# Editing an antibody against the SH2 domain of Src-like-adapter

The starting design was an antibody Fv modelled against the SH2 domain of human Src-like-adapter, with both chains resting on the target's strands and neighbouring loops. All structures and binding outcomes described here were predicted by computer, and none was measured.

Target: WLFEGLGRDKAEELLQLPDTKVGSFMIRESETKKGFYSLSVRHRQVKHYRIFRLPNNWYYISPRLTFQCLEDLVNHYSEVADGLCCVLTTPC

Starting design: VH: QITLKESGPTLVKPTQTLTLTCTVSGFSLTDFDVHWIRQPPGKALEWLGVILTKGETYYNAAFMSRLTITKDNSKNQVVLTMNNMDPVDTATYYCARTLEFEFALAYWGQGTLVTVSS VL: DIQMTQSPSSLSASVGDRVTITCKASQDIDYDLAWYQQKPGKAPKLLIYDASTLQTGVPDRFSGSGYGTDFTFTISSLQPEDIATYFCQQFDELPFTFGQGTKLEIK

Backbone model:
């Protein structure tokens, strides 16, 4: 589910392909800023969530819950939407 | 309705400790972070720090040796403590909250002017 | 820390004019930029976030664009109530940092 050097526009293109379904997702590393990530999710439209990187190298997209690594973040939002547009279902 | 309101002393002497309280309404401190920002008269805004929902804090390195942010979720209060105040710390102090799933500061208190003077 | 440089520092324009303010980041901040309006004695008001997204309730005469390091804020037709100071702010990393502001006056 992790993509390097993939921009927002390309992520939207891939997540709108005919075989994609609600909850199809990817984690994108910033094209220009290594170690910085976004979450892109297909619902009715493609939604993009910036994954904030804290000074201690933990991550969050909502201040209610921080994650030590991206895998823990994906696992959490795959079990419950927790305010996202939908649960994460299928890696793109 | 989402509101934040800063309260505390408006005049502090040099070397004293400033304590400001941000009282929030319309949202829970278990769901959202609170940021502190200040603005010296006629100057740019300066970000001071943030407290996350579980109480984890992050401070601007320029202030972190004398800055503490705490909160009481049951009282809807976030407290800023800044030690060893100096006249250069004269500013309007704001508390603010982000949008959900965004990091822009959408909700601000009215601000409180703190003057540091002998 | 990421430095945010605004231009111009002050601006005078007539009602109905198109107004443009620029903001430059000292490093790539992707789309992680907000624009605020601040009137004297008031807190900043969020107008635009993610470089180009209008906050709810903000008139569509306000707009923003840019990516990476160079950002632009535009008022398409200046109104009397738009007299204020405008700030950019990056939220790409902590500490959050703000531009020095642009004071907008009406002739």
């Amino acid at each position: 589910w992790l993509f390097e050097g993939l921009g927002r526009d390309k992520a939207e293109e891939l997540l709108q392909l005919p075989d994609t379904k609600v909850g199809s997702f990817m984690i994108r590393e910033s094209e220009t800023k290594k170690g910085f990530y976004s979450l892109s999710v297909r619902h009715r439209q493609v939604k993009h969530y910036r994954i904030f990187r804290l000074p201690n190298n933990w991550y969050y997209i909502s201040p209610r819950l921080t994650f030590q690594c991206l895998e823990d973040l994906v696992n959490h939002y795959s079990e419950v939407a927790d305010g996202l547009c939908c649960v994460l279902t299928t890696p793109c | 309705q989402i509101t934040l309101k800063e309260s505390g002393p408006t005049l502090v002497k040099p070397t004293q400790t400033l304590t400001l309280t941000c009282t929030v309404s319309g949202f829970s401190l278990t769901d959202f972070d609170v940021h502190w920002i200040r603005q010296p008269p006629g100057k740019a805004l300066e970000w001071l720090g943030v407290i996350l929902t579980k109480g984890e804090t992050y401070y601007n390195a320029a202030f972190m040796s004398r800055l503490t942010i705490t909160k009481d979720n049951s009282k809807n209060q976030v407290v800023l403590t800044m030690n060893n105040m100096d006249p250069v710390d004269t500013a309007t102090y704001y508390c603010a909250r982000t949008l959900e799933f965004e990091f822009a500061l959408a909700y601000w208190g009215q601000g409180t002017l703190v003057t540091v003077s002998s | 820390d990421i430095q945010m440089t605004q231009s111009p520092s002050s601006l005078s324009a007539s009602v109905g004019d198109r107004v443009t303010i620029t903001c430059k980041a000292s490093q790539d901040i992707d789309y992680d930029l907000a624009w605020y309006q601040q009137k004297p004695g008031k807190a900043p008001k969020l107008l635009i976030y993610d470089a180009s997204t209008l906050q709810t309730g903000v008139p569509d005469r306000f707009s923003g664009s840019g990516y990476g390091t160079d950002f632009t804020f535009t008022i398409s037709s200046l109104q009397p109530e738009d007299i204020a100071t405008y700030f950019c702010q990056q939220f790409d990393e902590l500490p959050f940092t703000f531009g020095q502001g642009t004071k907008l006056e009406i002739k």

Numbering runs sequentially along each chain, without an antibody scheme. At the centre, heavy-chain F103 lay against target R50, F52 and Y60. On one side, the first two heavy-chain binding loops covered target P63 and R64. On the other, acidic light-chain residues paired with target K33 and R50. Each round edited the best design so far, called the incumbent, and was compared with it.

## The second heavy-chain loop and its neighbours

Round 1 combined heavy-chain T53E with light-chain F91D. The threonine had touched target P63 and R64 and hydrogen-bonded to the P63 backbone, while the phenylalanine had grazed target F52. Computed binding went down sharply, and the antibody could not be placed reliably. The new charges may have been hard to accommodate, but there were no dependable contacts to check.

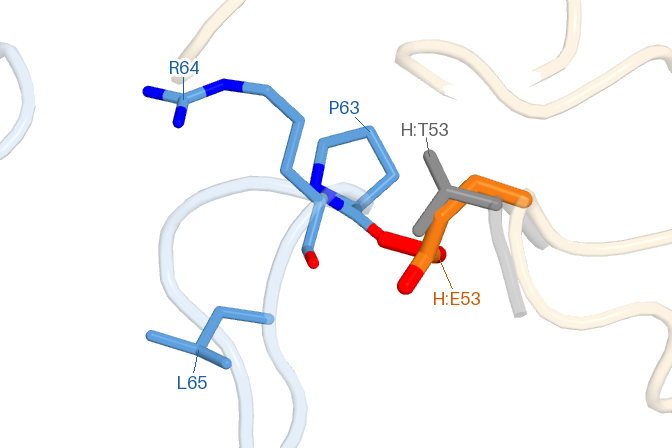
Heavy-chain T53E is shown near target P63, R64 and L65, with the old side chain gray, the new one orange and target residues blue. Throughout, dashed lines are the polar contacts of just the one model drawn; a bond that most other predictions lack is treated as absent in the text.

Round 2 tried heavy-chain Y58F and F103Q. The tyrosine had rested on target L54 and P55 and hydrogen-bonded to N56, and the phenylalanine had covered target R50, F52 and Y60. The modelled interaction got weaker. The ring at 58 kept its neighbours without the hydrogen bond. The glutamine hydrogen-bonded to target Y60 but left R50, and nearby packing thinned, so the new bond may not have repaid the lost contact.

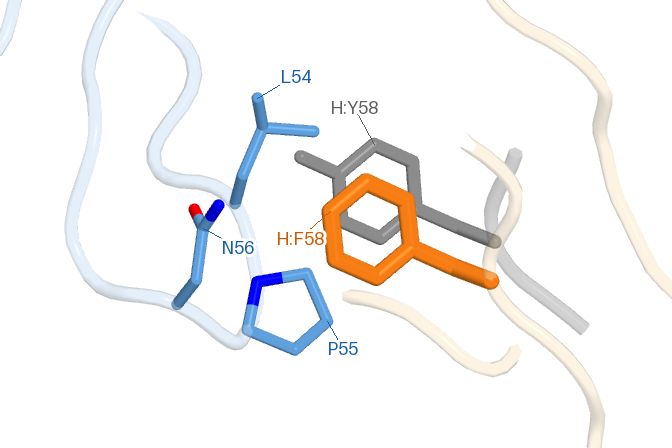
Heavy-chain Y58F is shown beside target L54, P55 and N56.

In round 3, heavy-chain F103Y added a hydroxyl to that central ring, and light-chain D92Q neutralized a salt-bridge partner of target K33. The modelled interaction became far weaker. No reliable arrangement emerged, leaving crowding and lost charge attraction as possible causes.

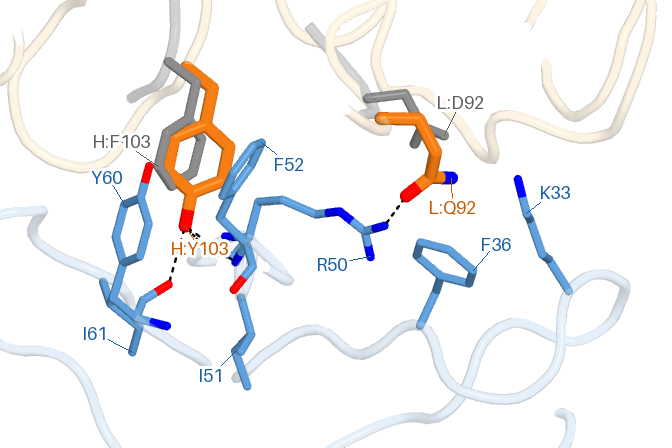
Heavy-chain F103Y and light-chain D92Q appear with target K33, R50, F52 and Y60.

Round 4 made heavy-chain T53V, E56I and Y58F, plus light-chain F91Y. The threonine and tyrosine had hydrogen-bonded to target P63 and N56, respectively, while the glutamate and phenylalanine had brushed target T66 and F52. Computed binding went down. Both hydrogen bonds disappeared, the valine touched only target P63, and the isoleucine and new tyrosine made little contact. Polar contacts had apparently been surrendered without extra packing.

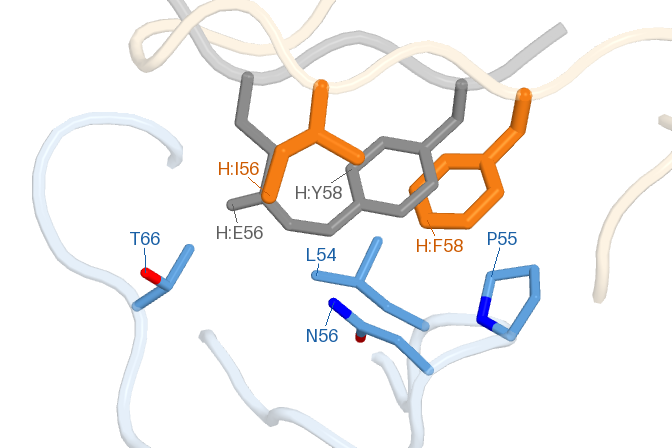
Heavy-chain Y58F and E56I are drawn with target L54, P55, N56 and T66.

Round 5 repeated heavy-chain T53V and Y58F, now with heavy-chain E100D, whose glutamate had scarcely reached target R64. Computed binding went up, and all three edits entered the incumbent. The aspartate formed a salt bridge with target R64, the valine lay against P63 and R64, and the phenylalanine covered L54, P55 and N56. The shorter acid probably positioned its charge better, although it was not tested alone.

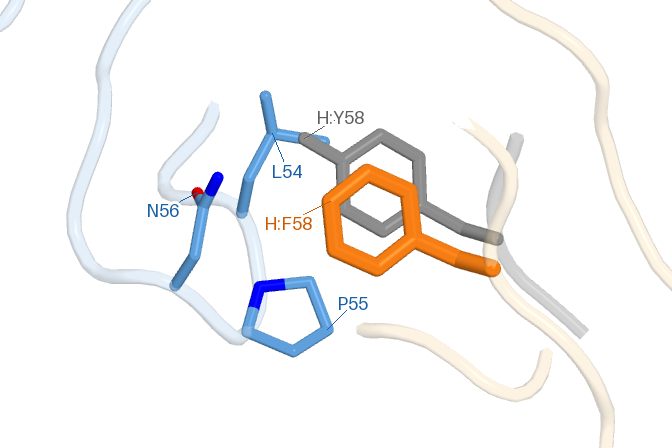
Heavy-chain Y58F appears against target L54, P55 and N56.

## The central strands around target R50

Round 6 paired heavy-chain F103Q with light-chain D32N. The ring had touched target R50, F52, Y60 and I61, and the aspartate had formed a salt bridge with R50. Computed binding dropped steeply. The glutamine hydrogen-bonded to target Y60 and the asparagine to R50, but that arginine lost both the ring and a charged partner, a plausible cost. The bridge from heavy-chain D100 to target R64 also vanished.

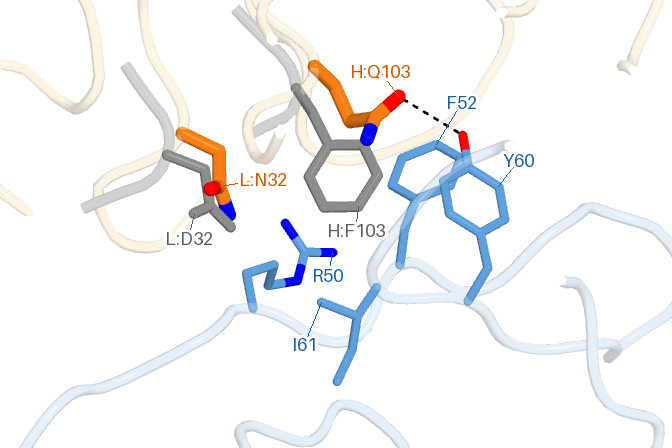
Heavy-chain F103Q and light-chain D32N are shown with target R50, F52, Y60 and I61.

Round 7 introduced heavy-chain D33M and E56Q with light-chain D30K. In that order, the old acids had contacted target Y60 and P63, hydrogen-bonded to N56, and paired with R50. The modelled interaction got much weaker, with no trustworthy placement. A lysine near target R50 may have been repelled, though the other edits could have contributed.

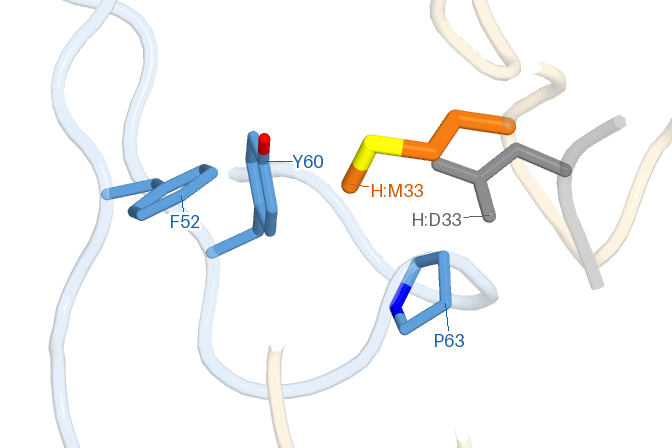
Heavy-chain D33M is drawn near target F52, Y60 and P63.

Round 8 combined heavy-chain V53G and F103Q with light-chain Q55H and F91D. The valine had touched target P63 and R64, and the heavy-chain ring had covered the central patch. Light-chain Q55 had no lasting contact, and light-chain F91 had skimmed target F52. Computed binding went down. The new aspartate engaged target R50 through a salt bridge and a backbone hydrogen bond. Reduced contact with target P63 and loss of the heavy-chain D100 bridge may have outweighed this gain.

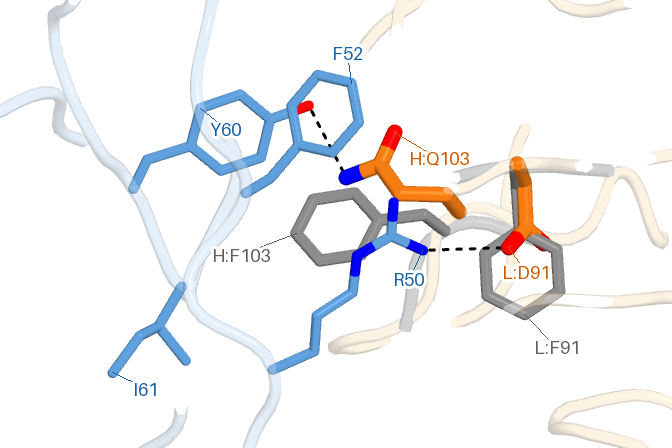
Heavy-chain F103Q and light-chain F91D appear beside target R50, F52, Y60 and I61.

Round 9 made the same heavy-chain F103Q and light-chain Q55H and F91D edits but kept the valine. Again the modelled interaction was weaker than the incumbent's. Light-chain D91 engaged target R50, yet contacts with P63 and R64 were still lost, suggesting that the glycine alone did not explain the previous result.

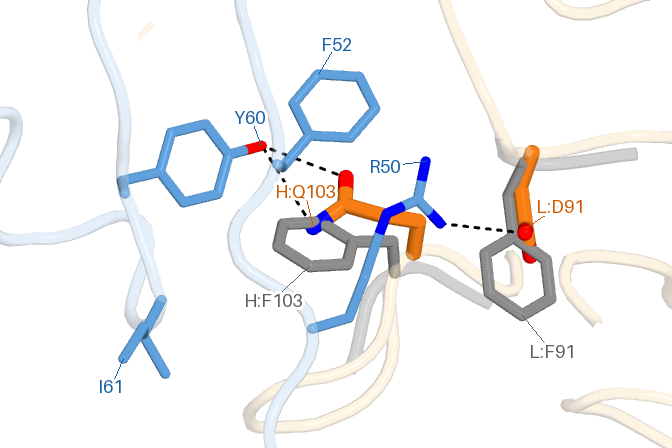
Target R50, F52, Y60 and I61 are shown around heavy-chain F103Q and light-chain F91D.

Round 10 joined heavy-chain V53G and F103Q to light-chain D32N and F91D. These replaced the valine on target P63, both rings near F52, and an acid paired with R50. Computed binding was about level, and the incumbent stayed. The glycine made a backbone-to-backbone hydrogen bond with target P63, while light-chain N32 and D91 both engaged R50. Comparison with round 8 suggested that an amide at light-chain 32 suited an acid at 91, although light-chain Q55H was also absent.

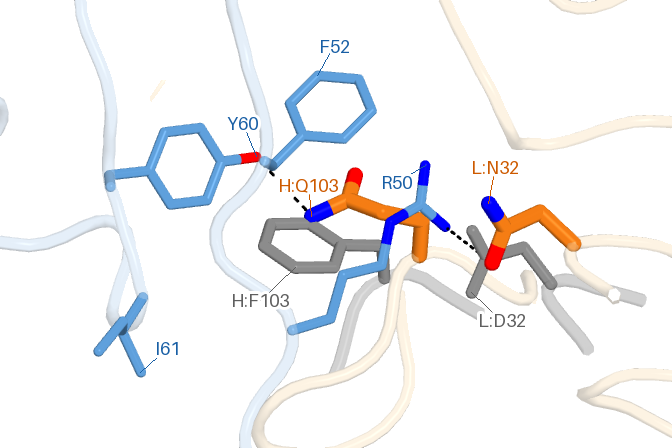
Heavy-chain F103Q and light-chain D32N are drawn beside target R50, F52, Y60 and I61.

Round 11 tried heavy-chain D100E and F103Q, changing the acid paired with target R64 and the central ring. The modelled interaction weakened. The glutamate only grazed target I61, S62 and P63, and the glutamine kept F52 and Y60 without reaching R50. Both target arginines had lost a partner, which probably mattered.

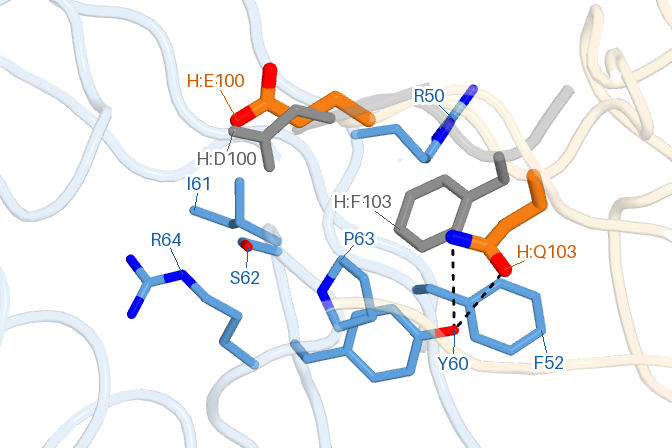
Heavy-chain F103Q and D100E appear with target R50, F52, Y60, P63 and R64.

## The flanks at target P63 and K33

Round 12 made heavy-chain F32M and light-chain D32N. The phenylalanine had rested on target P63, and the aspartate had paired with R50. The modelled interaction got stronger, and both edits were carried forward. The methionine kept contact with target P63, the asparagine hydrogen-bonded to R50, and heavy-chain D31 gained a backbone hydrogen bond to R64. A flexible methionine may have let its loop settle, but the two edits' contributions could not be separated.

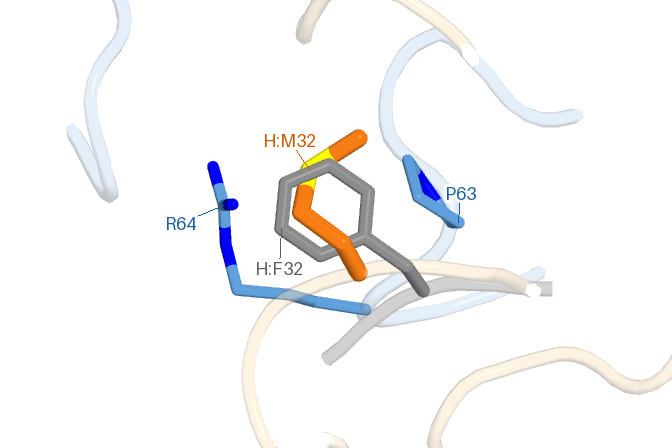
Heavy-chain F32M is shown next to target P63 and R64.

Round 13 brought heavy-chain D33N and K54R together with light-chain D92T. The heavy-chain aspartate had touched target P63, the lysine had brushed R64 and L65, and the light-chain aspartate had bridged K33 and R50. Computed binding hardly moved, so the edits were dropped. All three new residues made little or no contact. Gains elsewhere, including a hydrogen bond from light-chain Q27 to target K33, may have compensated.

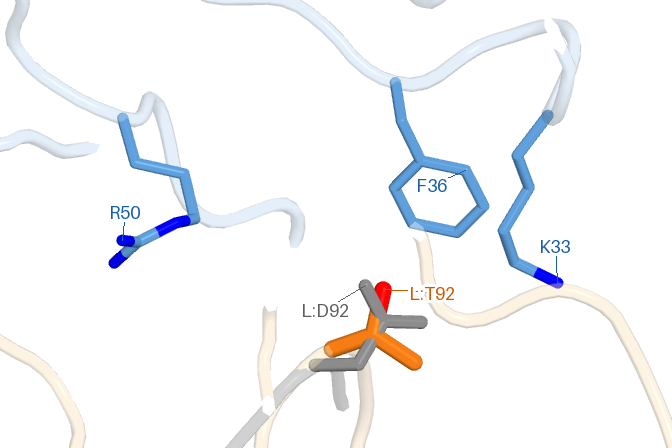
Light-chain D92T is drawn with target K33, F36 and R50.

## The central patch and the adjoining target loop

Round 14 applied heavy-chain F103Q and light-chain F91D, replacing the ring on the central patch and the ring just touching target F52. Computed binding went down. The glutamine bonded to target Y60 and the aspartate to R50, but backbone hydrogen bonds from heavy-chain D31 to target R64 and from heavy-chain V53 to target P63 were lost. The polar centre seemed to come at the flank's expense.

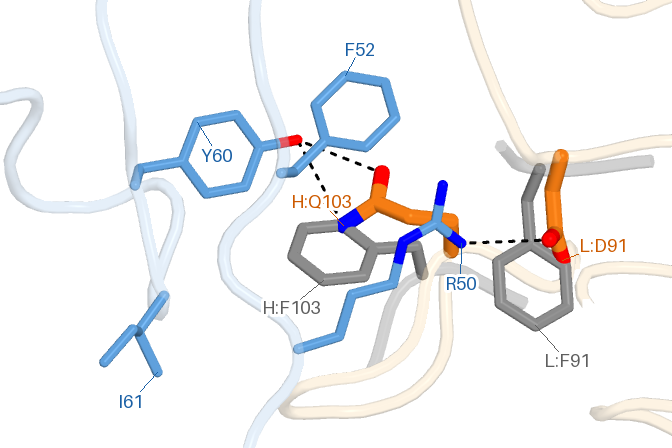
Heavy-chain F103Q and light-chain F91D are shown against target R50, F52, Y60 and I61.

Round 15 used heavy-chain F103Q and light-chain F91D again, adding heavy-chain D33G and V53G, where both old side chains had leaned on target P63. Computed binding went up slightly, and all four edits joined the incumbent. The polar contacts with target Y60 and R50 formed while heavy-chain G53 kept the backbone bond to P63. Heavy-chain D31 took over the target R64 salt bridge from heavy-chain D100. Only the glycines distinguished this variant from round 14, so together they probably gave the centre and flank room to fit at once.

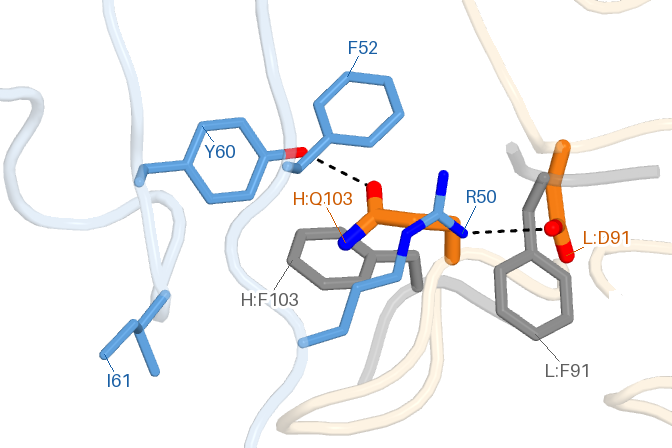
Target R50, F52, Y60 and I61 appear with heavy-chain F103Q and light-chain F91D.

Round 16 tried heavy-chain D31S, G33D and Q103F with light-chain E93A. The aspartate had paired with target R64 and the glutamine had bonded to Y60, while the glycine and glutamate had grazed target P63 and F52. The modelled interaction was essentially unchanged, and the incumbent remained. The restored ring covered target R50, F52, Y60 and I61, and heavy-chain D100 regained the bridge to R64, apparently an even exchange.

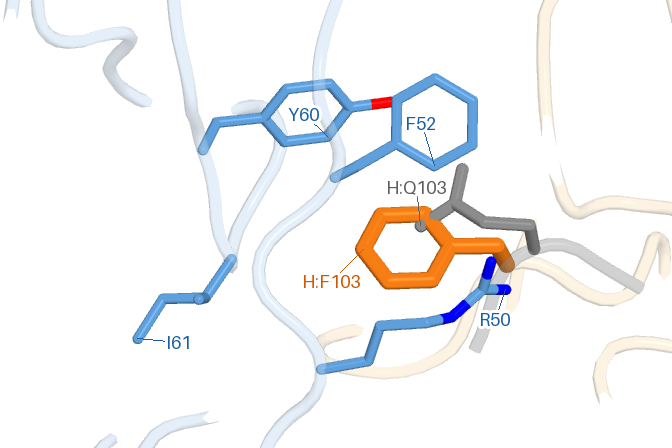
Heavy-chain Q103F is drawn against target R50, F52, Y60 and I61.

Round 17 combined heavy-chain G33N, Q103F and A104I with light-chain N32D. The glycine had brushed target P63, the glutamine and asparagine had bonded to target Y60 and R50, and the alanine had no persistent contact. Computed binding went far down. The new asparagine bonded to target Y60, the ring covered the centre and the acid paired with R50, but the heavy-chain G53 backbone bond and heavy-chain D31 salt bridge were lost. These contacts did not fully explain so large a fall. The isoleucine stayed off the target and may have disturbed its own loop.

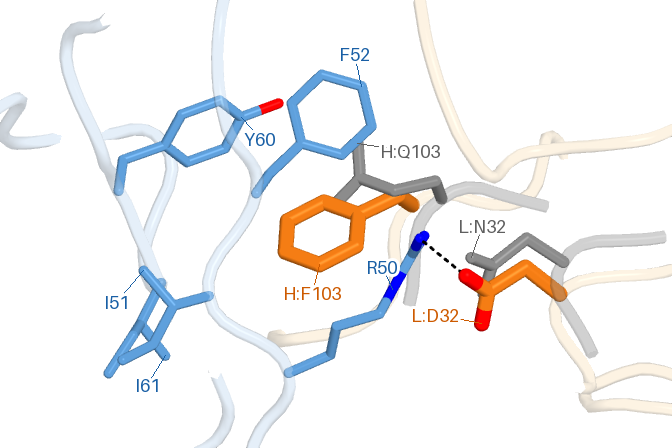
Heavy-chain Q103F and light-chain N32D are shown with target R50, F52 and Y60.

## The whole interface

The best design came from round 15, with computed binding far above that of the start. It carried heavy-chain F32M, D33G, T53G, Y58F, E100D and F103Q, and light-chain D32N and F91D.

Best design: VH: QITLKESGPTLVKPTQTLTLTCTVSGFSLTDMGVHWIRQPPGKALEWLGVILGKGETFYNAAFMSRLTITKDNSKNQVVLTMNNMDPVDTATYYCARTLDFEQALAYWGQGTLVTVSS VL: DIQMTQSPSSLSASVGDRVTITCKASQDIDYNLAWYQQKPGKAPKLLIYDASTLQTGVPDRFSGSGYGTDFTFTISSLQPEDIATYFCQQDDELPFTFGQGTKLEIK

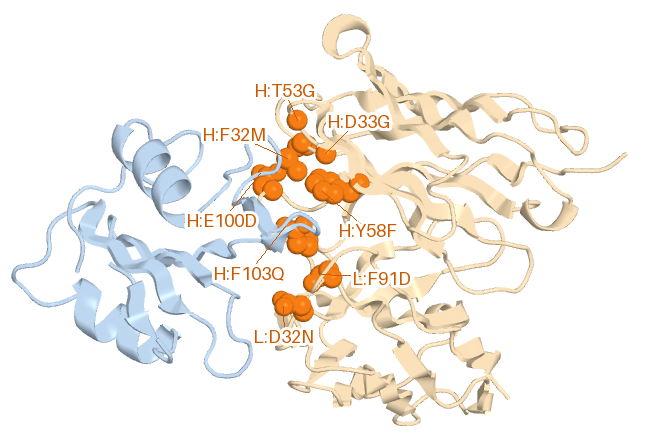
The whole complex is shown with the target pale blue, the binder pale orange and side chains that differ from the start as orange spheres.

The predictions favored hydrophobic cover over the target's strands. Heavy-chain L52 lay on target L54 and Y60, heavy-chain F58 on target L54 to N56, heavy-chain F101 on target Y49 and I61, and light-chain L94 and F96 on target F52.

They also favored acidic partners for the target's basic residues: heavy-chain D31 or D100 for R64, and light-chain D91, beside a neutral light-chain N32, for R50. Light-chain D92 paired with target K33, though it was replaceable in one combination. Against target P63, the preferred arrangement used methionine at heavy-chain 32, glycines at heavy-chain 33 and 53, and a backbone hydrogen bond.

At heavy-chain 103, the predictions accepted phenylalanine in several settings, while glutamine held its own only alongside light-chain D91, light-chain N32 and heavy-chain G53. They disfavored combinations that stripped partners from target R50 without replacement or put a lysine near it. Glutamate at heavy-chain 53, methionine at 33, tyrosine at 103 and isoleucine at 104 each appeared only in a variant with much weaker computed binding, so they merit caution, although none was tested alone.